Mutations in an antibody Fv modelled against a Pseudomonas Amphi-Trp domain-containing protein

The Fv covered two adjoining surfaces of this Pseudomonas Amphi-Trp domain-containing protein: a helical face mixing acidic and nonpolar side chains, and a basic patch of strands with a neighbouring loop. All structures and outcomes below came from a structural model and remain predictions, untested by experiment.

Target sequence: MFDDDAEDTRSRAEQGKKNEQFRDLYMGVKMEIADDADNGSVKSTVRIGKGDLEFIDALTERLEGEGRSVKWDEDNRRLHIDSSEASEE

Starting Fv: VH: EVQLVESGGGLVQPGGSLRLSCAASGFTFSSYPMHWVRQAPGKGLEWVGALDTGGSTDYNSNLKSRFTISRDTSKNTVYLQMNSLRAEDTAVYYCARDRLRSVVGGLLYWGQGTLVTVSS VL: DIQMTQSPSSLSASVGDRVTITCRASESVIDVLSWYQQKPGKAPKLLIYNANNLQSGVPSRFSGSGSGTDFTLTISSLQPEDFATYYCKQHFTAQITFGQGTKVEIK

Predicted structure:
């Protein structure tokens, strides 16, 4: 898909930054899960920054697709991730 | 190497304003939460606020009306704007970077600090 | 806000002693707690994250334990370079809070 004008260029640049932001969020969450696993825990919790709230659904879907159970604690902006069981829902 | 260098500290009168800078290098600036932490002479550490990777901020509720955190990603710099300064704001101000991308996981890298003295 | 209370506020110890510092949260922070060491005139240094995970490069004589509201930092055999002030910090909530600090001094 080619850029058509300056507005299209700005839109594509913004989407690229969003994609990198989500990738960073996912990497941060995966690092925490790995650290917990290295200490013998299949349960993890991460606090989500206000600027990442738009990614909660996508992040949850991806983590559940990896066979994890995910619970969103809105009051504390925390995800609670349990890697001991698969979610098929 | 990760480096954080605070600047902009100095002597200011009560009621005055001051902007601190934290110049960052050695990492992808936009990928990590950044924090300001202060320490009054002879006292403990007090969290001032944080800037998340999405550009949003959280503040110590006791300070938020007077202090603002912002960034210039083109300069790899985080700022702390302090207004209506009081004697109790006298402290060394540190900037710190989180150990994790995007999420808060512990303050791994710290600058040297910059001293703010609020005195008549 | 979650209050973090450290105990003791200060202690005197000899090289080789086992030192234990406690940190109590006013409500549960699960394991979302870190420990820092600070020497005079220096920035704090991260020792422990997630209550019991030792940060890379930190000597194995340091350890952390606890969950919920009660946490402990232990130095198994105090060394000369360990005389410093220690802080706990919770980041379970967006209102990040430090304990008031524990100063470890030469006996």
């Amino acid at each position: 898909m080619f850029d058509d004008d300056a507005e299209d260029t700005r839109s594509r640049a913004e989407q690229g930054k969003k994609n990198e932001q989500f990738r960073d969020l996912y990497m941060g969450v995966k690092m925490e899960i790995a650290d917990d696993a290295d200490n013998g825990s299949v349960k993890s919790t991460v606090r989500i920054g206000k600027g990442d709230l738009e990614f909660i659904d996508a992040l949850t879907e991806r983590l559940e697709g990896e066979g994890r159970s995910v619970k969103w604690d809105e009051d504390n902006r925390r995800l609670h991730i349990d890697s001991s069981e698969a979610s098929e829902e | 190497e990760v480096q954080l260098v605070e600047s902009g500290g100095g002597l200011v009168q009560p009621g005055g304003s001051l902007r601190l800078s934290c110049a960052a290098s050695g990492f992808t600036f936009s990928s990590y939460p950044m924090h300001w932490v202060r320490q009054a002479p002879g006292k403990g550490l007090e969290w001032v606020g944080a800037l998340d990777t999405g550009g949003s901020t959280d503040y110590n509720s006791n300070l938020k009306s007077r202090f603002t955190i912002s960034r210039d990603t083109s300069k790899n710099t985080v700022y702390l704007q302090m207004n209506s300064l009081r004697a109790e704001d006298t402290a060394v101000y540190y900037c710190a970077r989180d150990r994790l991308r995007s999420v808060v996981g512990g303050l791994l890298y710290w600058g040297q600090g910059t001293l703010v003295t609020v005195s008549s | 806000d979650i209050q973090m209370t450290q105990s003791p506020s200060s202690l005197s110890a000899s090289v080789g002693d086992r030192v234990t510092i406690t940190c109590r949260a006013s409500e549960s922070v699960i394991d979302v707690l870190s420990w820092y060491q600070q020497k005079p005139g220096k920035a704090p240094k991260l020792l422990i994250y997630n209550a019991n995970n030792l940060q890379s490069g930190v000597p194995s004589r340091f350890s952390g334990s606890g969950s919920g509201t009660d946490f402990t930092l232990t130095i198994s055999s105090l060394q000369p370079e360990d005389f410093a002030t220690y802080y706990c910090k919770q980041h379970f909530t967006a209102q990040i809070t430090f304990g008031q600090g524990t100063k470890v001094e030469i006996k």

Residues are numbered sequentially along each chain, and Fv residues are marked heavy or light. Initially, CDR-H3 reached from target D24, M31 and E32 across to R47, CDR-H2 met target G49 to G51, and CDR-L3 lay by target R47, N76 and R78. Each round was compared with the baseline, the best design up to that point.

The first round made light A94V in CDR-L3, where alanine only grazed target R47 and R77. The result was a large predicted gain, and the mutation was kept. Valine added just a faint contact with target N76, so the contacts did not explain the size of the effect. A branched side chain may have steadied the loop.

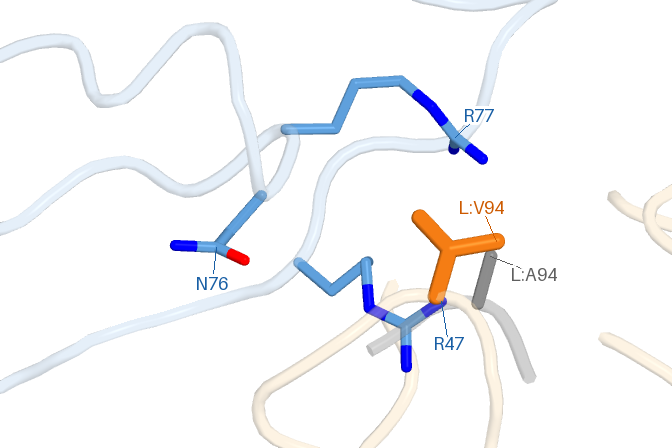
Light A94V beside target R47, N76 and R77, with the old side chain gray, the new one orange and target residues blue. The close-ups each come from a single predicted structure, whose polar contacts are dashed; the text counts only contacts that most of the models share.

Light T93I changed the adjacent threonine, whose backbone hydrogen-bonded to target R47. Computed binding went down sharply, and threonine stayed. Isoleucine lost that bond and merely brushed target R47, N76 and R78, while light V32 and H91 lost contacts with target R78. Heavy V104 gained a backbone bond to target R47, but the larger, nonpolar residue probably unsettled the light chain's fit on the strands.

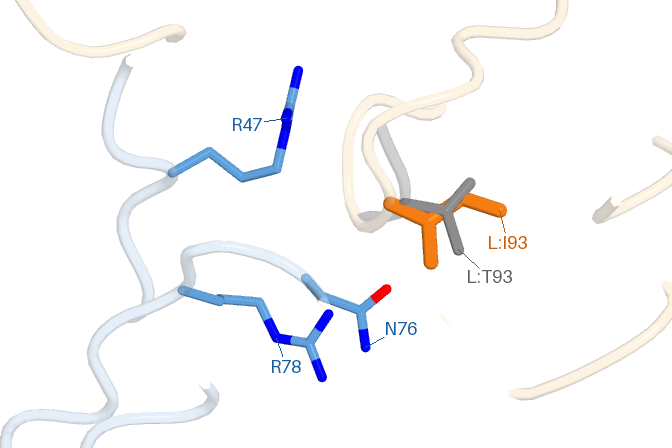
Light T93I with target R47, N76 and R78.

Next came light V32Y+Y49K+V94I. Light V32 in CDR-L1 had rested on target R78, framework Y49 on target D35, and V94 loosely near target R47, N76 and R77. The combination ranked far lower and was dropped. The new tyrosine reached target T45 as well as R78, and isoleucine met target N76, but lysine formed no salt bridge with target D35. Heavy D52 and S102 lost hydrogen bonds to the target backbone, suggesting a disturbance across the interface that could not be assigned to one mutation.

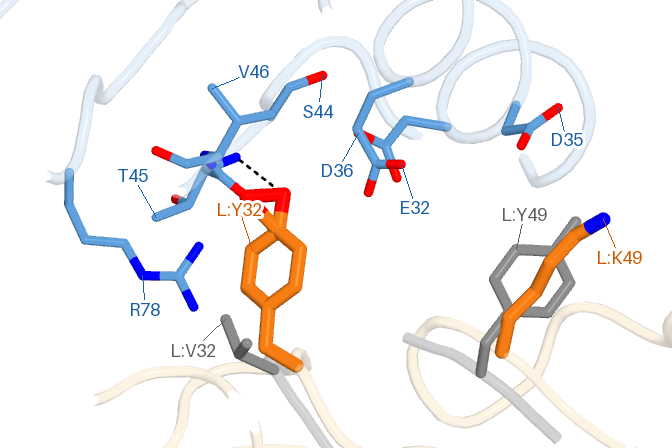
Light V32Y and Y49K with target residues including D35, T45 and R78.

Heavy S56G+V104L altered a CDR-H2 serine lying against target K50 and a CDR-H3 valine lying against target R47. This pair was expected to enhance affinity and entered the baseline. Glycine barely reached target K50 and G51, leucine kept the contact with target R47, and light F92 gained a backbone bond to that arginine. Leucine may have covered the arginine's aliphatic stem better, or glycine may have eased the CDR-H2 turn; the two were not separated.

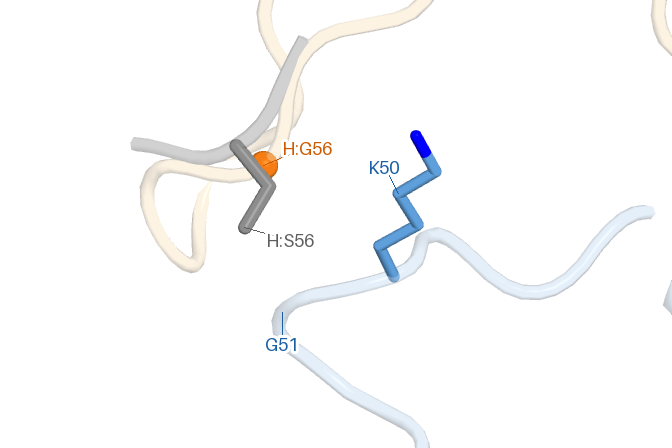
Heavy S56G near target K50 and G51.

In CDR-L2, light N53H replaced an asparagine that leaned on target N39. Computed binding was essentially unchanged, so the baseline stood. Histidine retained that contact and also touched and hydrogen-bonded to target D35. A backbone bond to target R47 appeared at heavy L104 as one vanished at light F92. The new bond to the aspartate apparently added little, as is common where water competes for polar groups.

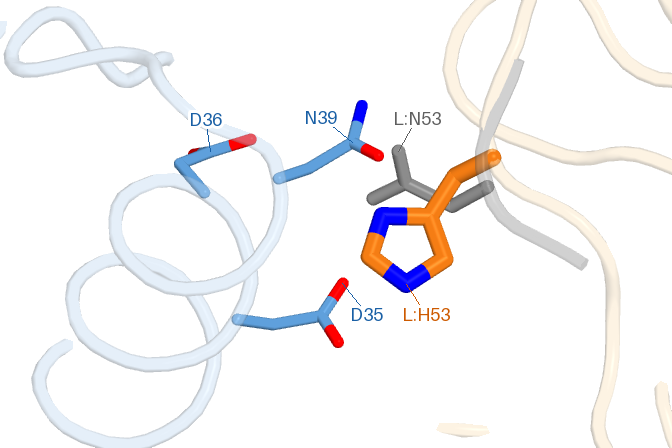
Light N53H with target D35, D36 and N39.

Heavy R101H targeted a CDR-H3 arginine that formed a salt bridge with target D24 and lay along M27. The variant ranked about level and was not adopted. Histidine gave up the salt bridge and sat against target M27 and M31, and light F92 lost its backbone bond to target R47. The charge pair therefore seemed dispensable, perhaps because contact with the methionines made up for it.

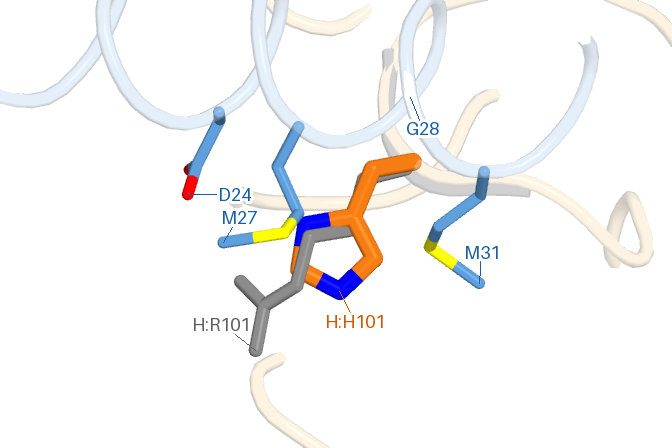
Heavy R101H with target D24, M27, G28 and M31.

Light F92Y added a hydroxyl to a CDR-L3 ring that lay against target N76 and R78, with its backbone bonded to target R47 and R78. There was no clear predicted gain or loss, and phenylalanine remained. Tyrosine reproduced the same contacts, its hydroxyl evidently finding no steady partner.

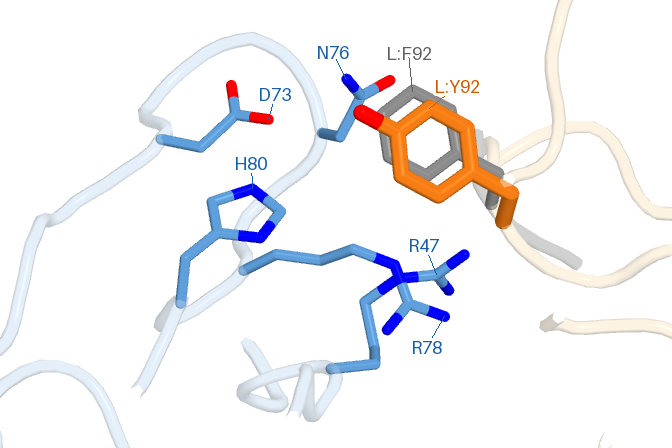
Light F92Y with target R47, D73, N76, R78 and H80.

The next round combined heavy R101P+S102A with light N53H. Heavy R101 had paired with target D24 and touched M27, heavy S102 had touched target L25 and bonded to the backbone of D24 and L25, and light N53 had met target N39. Computed binding went up, and all three were carried forward.

Proline settled against target D24, G28 and M31, alanine against target D24 and L25, and histidine again bonded to target D35. Heavy L104 gained a backbone bond to target R47 while light H91 and F92 lost theirs, and heavy V103 left target G28. Because light N53H alone had been neutral, the heavy pair was the likelier source of the gain. Compact nonpolar residues may suit this helix, where a glycine leaves room for close approach.

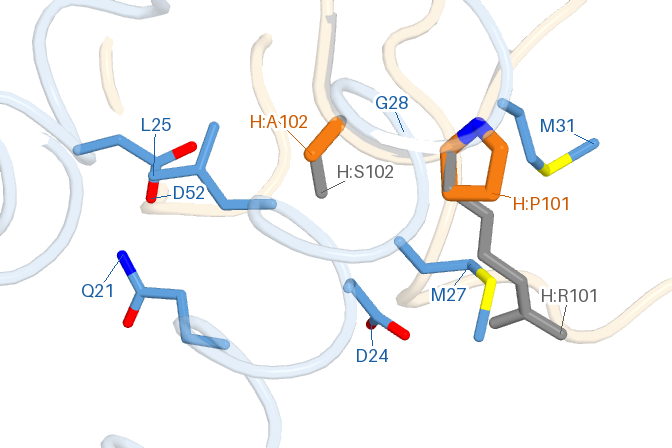
Heavy R101P and S102A with target residues including D24, L25, G28 and M31.

Heavy S30D+D52E+R99N spanned the heavy-chain loops. Heavy S30 had skimmed target D24, heavy D52 had lain on target G49 and bonded to the backbone of K50 and G51, and heavy R99 had formed salt bridges with target E32 and D35. A large predicted loss followed, leaving the baseline in place. Neither heavy D30 nor N99 held a steady contact. Glutamate stayed by target G49 but exchanged the backbone bonds for a salt bridge with target R47. Losing the polar anchors at heavy 52 and 99 was a plausible cause, though their shares were unknown.

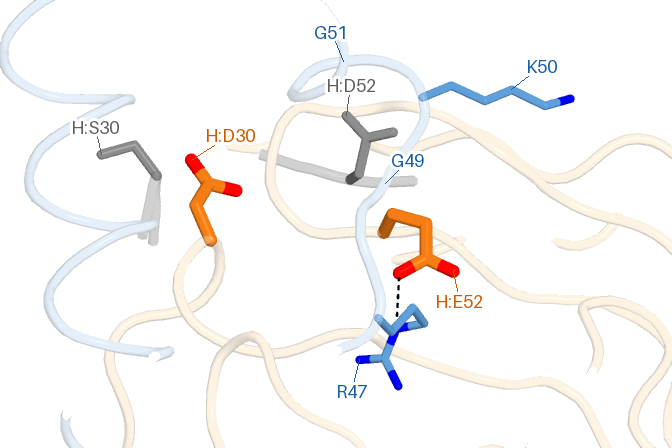
Heavy D52E and S30D with target R47, G49, K50 and G51.

Light Y49V removed the framework ring, which by then both touched and hydrogen-bonded to target D35. Predicted affinity held roughly steady, and the mutation was set aside. Valine scarcely reached the aspartate, while heavy V103 regained contact with target G28. The tyrosine was perhaps redundant, since heavy R99 and light H53 also engaged target D35.

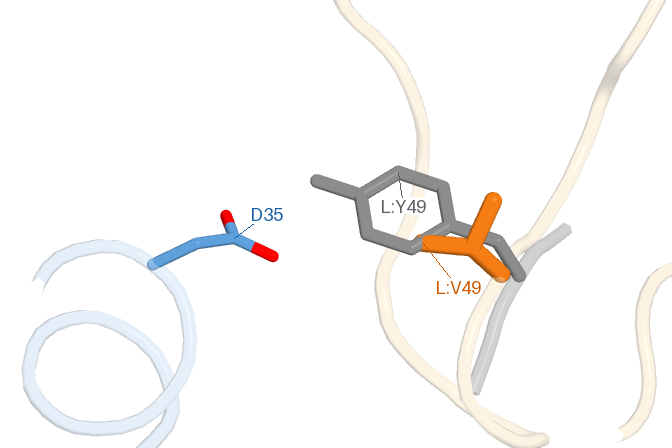
Light Y49V beside target D35.

Heavy D52G deleted the CDR-H2 side chain that sat on target G49 and bonded to the backbone of K50 and G51. This was expected to reduce affinity, and aspartate was retained. Glycine made no lasting target contact, although heavy V103 again met target G28. A carboxylate is well suited to accepting hydrogen bonds from backbone amides where a loop enters a helix, which probably explained the cost of removing it.

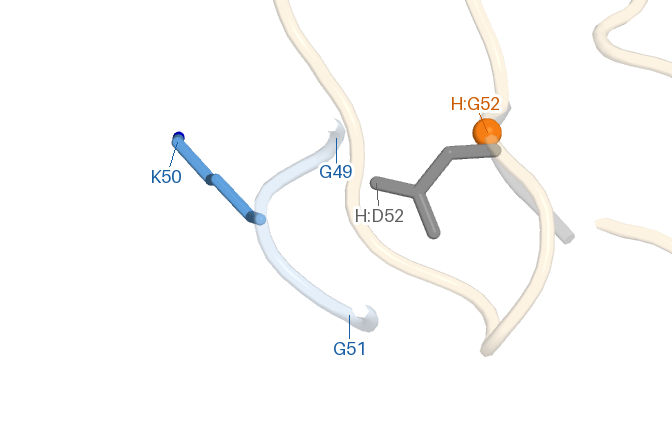
Heavy D52G with target G49, K50 and G51.

At light I96, a CDR-L3 residue in only glancing contact with target R47, the mutation was I96Y. It ranked alongside the baseline and was not kept. The ring lay against the arginine and heavy V103 touched target G28, but light N52 lost a hydrogen bond to target N39. These changes may have offset one another.

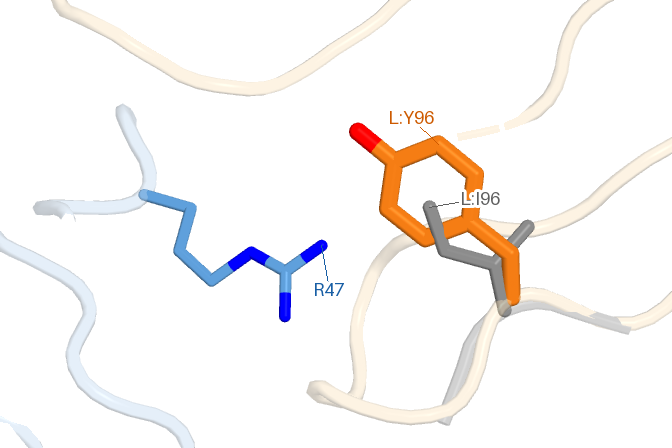
Light I96Y beside target R47.

Heavy D52S+D58E was then joined with light V94P. Heavy D52 had held target G49 to G51, heavy D58 had bridged target K50 and R77, and light V94 had rested on target R77 with its backbone bonded to R47. Computed binding fell steeply, and none was adopted. The Fv moved on the target: serine barely met the loop, and glutamate kept only the bridge to target R77. Proline, which has no amide hydrogen, still touched target R77 but lost the backbone bond. Any of these losses could have contributed.

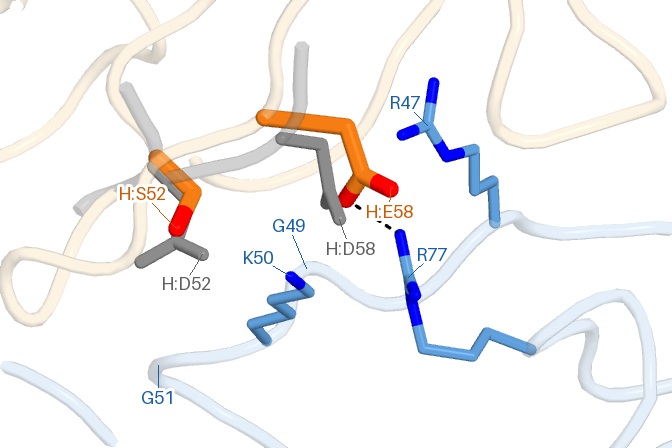
Heavy D52S and D58E with target R47, G49, K50, G51 and R77.

Light I30T replaced a CDR-L1 isoleucine in contact with target T45. The ranking hardly moved, and isoleucine stayed. Threonine had no stable target contact, implying that this nonpolar touch contributed little.

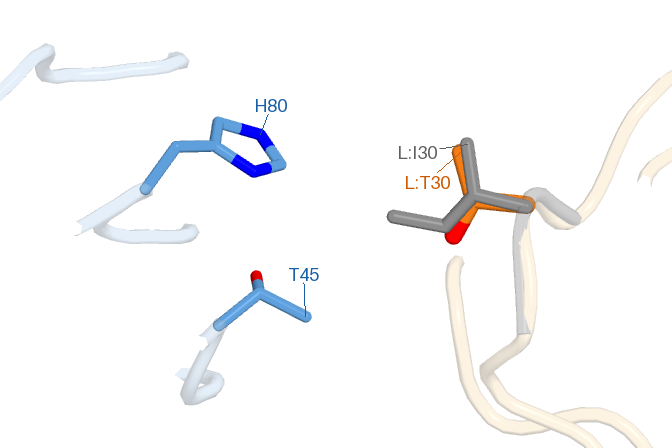
Light I30T with target T45 and H80.

Heavy P101A removed the proline ring that fitted against target D24, G28 and M31. The outcome was a predicted loss, so proline was retained. Alanine only brushed target D24 and G28 and no longer reached M31. The backbone bond to target R47 at heavy L104 disappeared, while one returned at light H91. Arginine, histidine and proline had each reached a target methionine, suggesting that this position needed enough bulk to do so; proline's rigidity may also have helped.

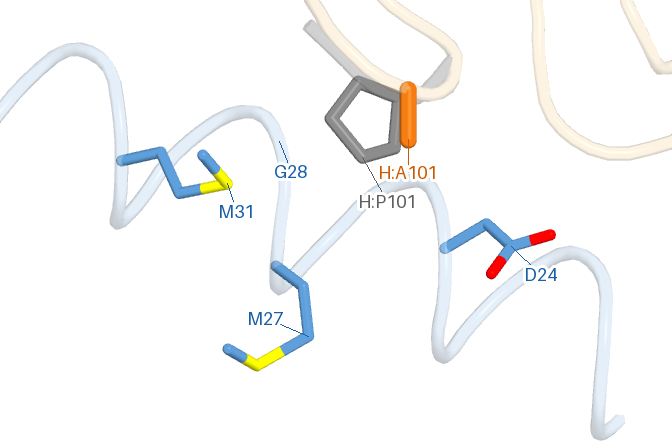
Heavy P101A with target D24, M27, G28 and M31.

Light I30L+F92V changed the isoleucine against target T45 and the phenylalanine against target N76 and R78. Computed binding stayed about the same, as did the baseline. Leucine only grazed target H80, and valine lost the ring's contacts but preserved the backbone bond to target R78. The backbone at light 92 thus appeared to matter more than its side chain.

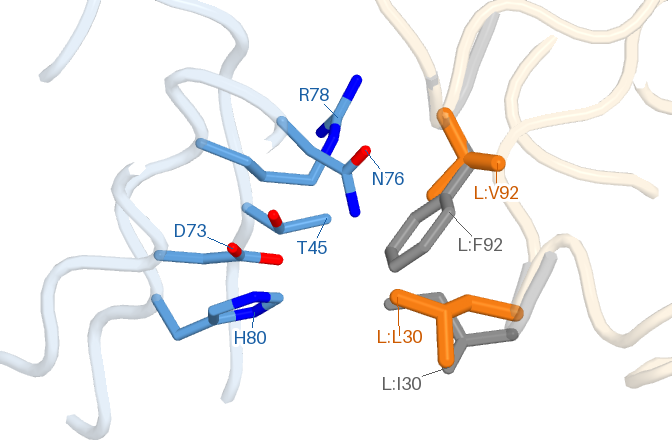
Light F92V and I30L with target T45, D73, N76, R78 and H80.

Heavy G54D+A102D was combined with light Y49F. Heavy G54 had been loosely near target Q21, G51 and D52, heavy A102 had lain against target D24 and L25, and light Y49 had touched and bonded to target D35. The set was expected to reduce affinity greatly and was discarded. Heavy D54 touched target G51, and phenylalanine lost the hydrogen bond. Heavy D102 kept alanine's contacts but came close to target D52, while light D31 approached target D36. Since light Y49V had been tolerated, repulsion from the added acids was the likelier cause, though it was not isolated.

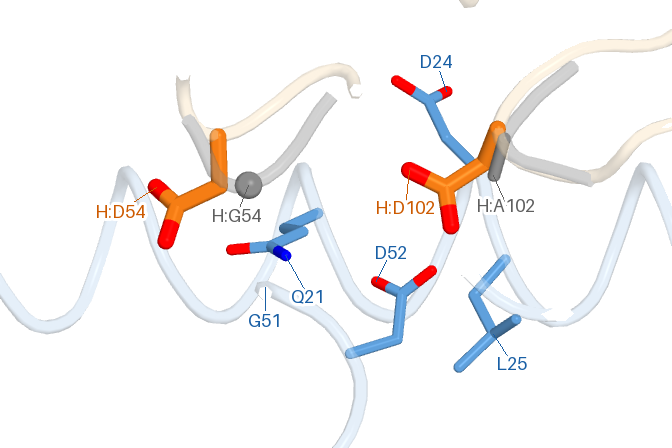
Heavy A102D and G54D with target Q21, D24, L25, G51 and D52.

The best design carried heavy S56G+R101P+S102A+V104L and light N53H+A94V. It ranked far higher than the starting Fv, and its interface was predicted with confidence.

Final Fv: VH: EVQLVESGGGLVQPGGSLRLSCAASGFTFSSYPMHWVRQAPGKGLEWVGALDTGGGTDYNSNLKSRFTISRDTSKNTVYLQMNSLRAEDTAVYYCARDRLPAVLGGLLYWGQGTLVTVSS VL: DIQMTQSPSSLSASVGDRVTITCRASESVIDVLSWYQQKPGKAPKLLIYNANHLQSGVPSRFSGSGSGTDFTLTISSLQPEDFATYYCKQHFTVQITFGQGTKVEIK

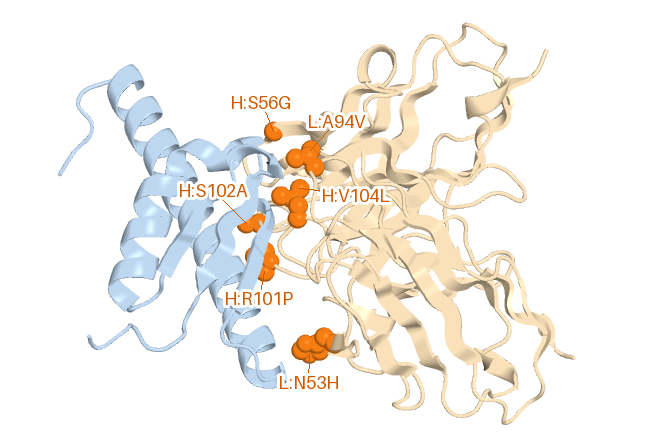
The final complex, with the target pale blue, the Fv pale orange and side chains differing from the start as orange spheres.

Overall, the predictions favored a nonpolar CDR-H3 against the target helix, with proline at heavy 101 over target G28 and M31 and alanine at heavy 102 by L25. Charged anchors flanked it: heavy D52 at the backbone of target K50 and G51, heavy D58 between target K50 and R77, and heavy R99 facing target E32 and D35. Of these, only heavy D52 was tested alone. On the strands, the favored designs used backbone hydrogen bonds to target R47 and R78, with threonine at light 93, valine at light 94 and leucine at heavy 104, the last introduced together with glycine at heavy 56.

Light 30, 49, 53, 92 and 96 tolerated substitution without clear benefit. The predictions argued against trimming heavy D52 or P101, against isoleucine at light 93 and, less certainly, against disturbing the other salt-bridging anchors or adding acids near target D24 and D52.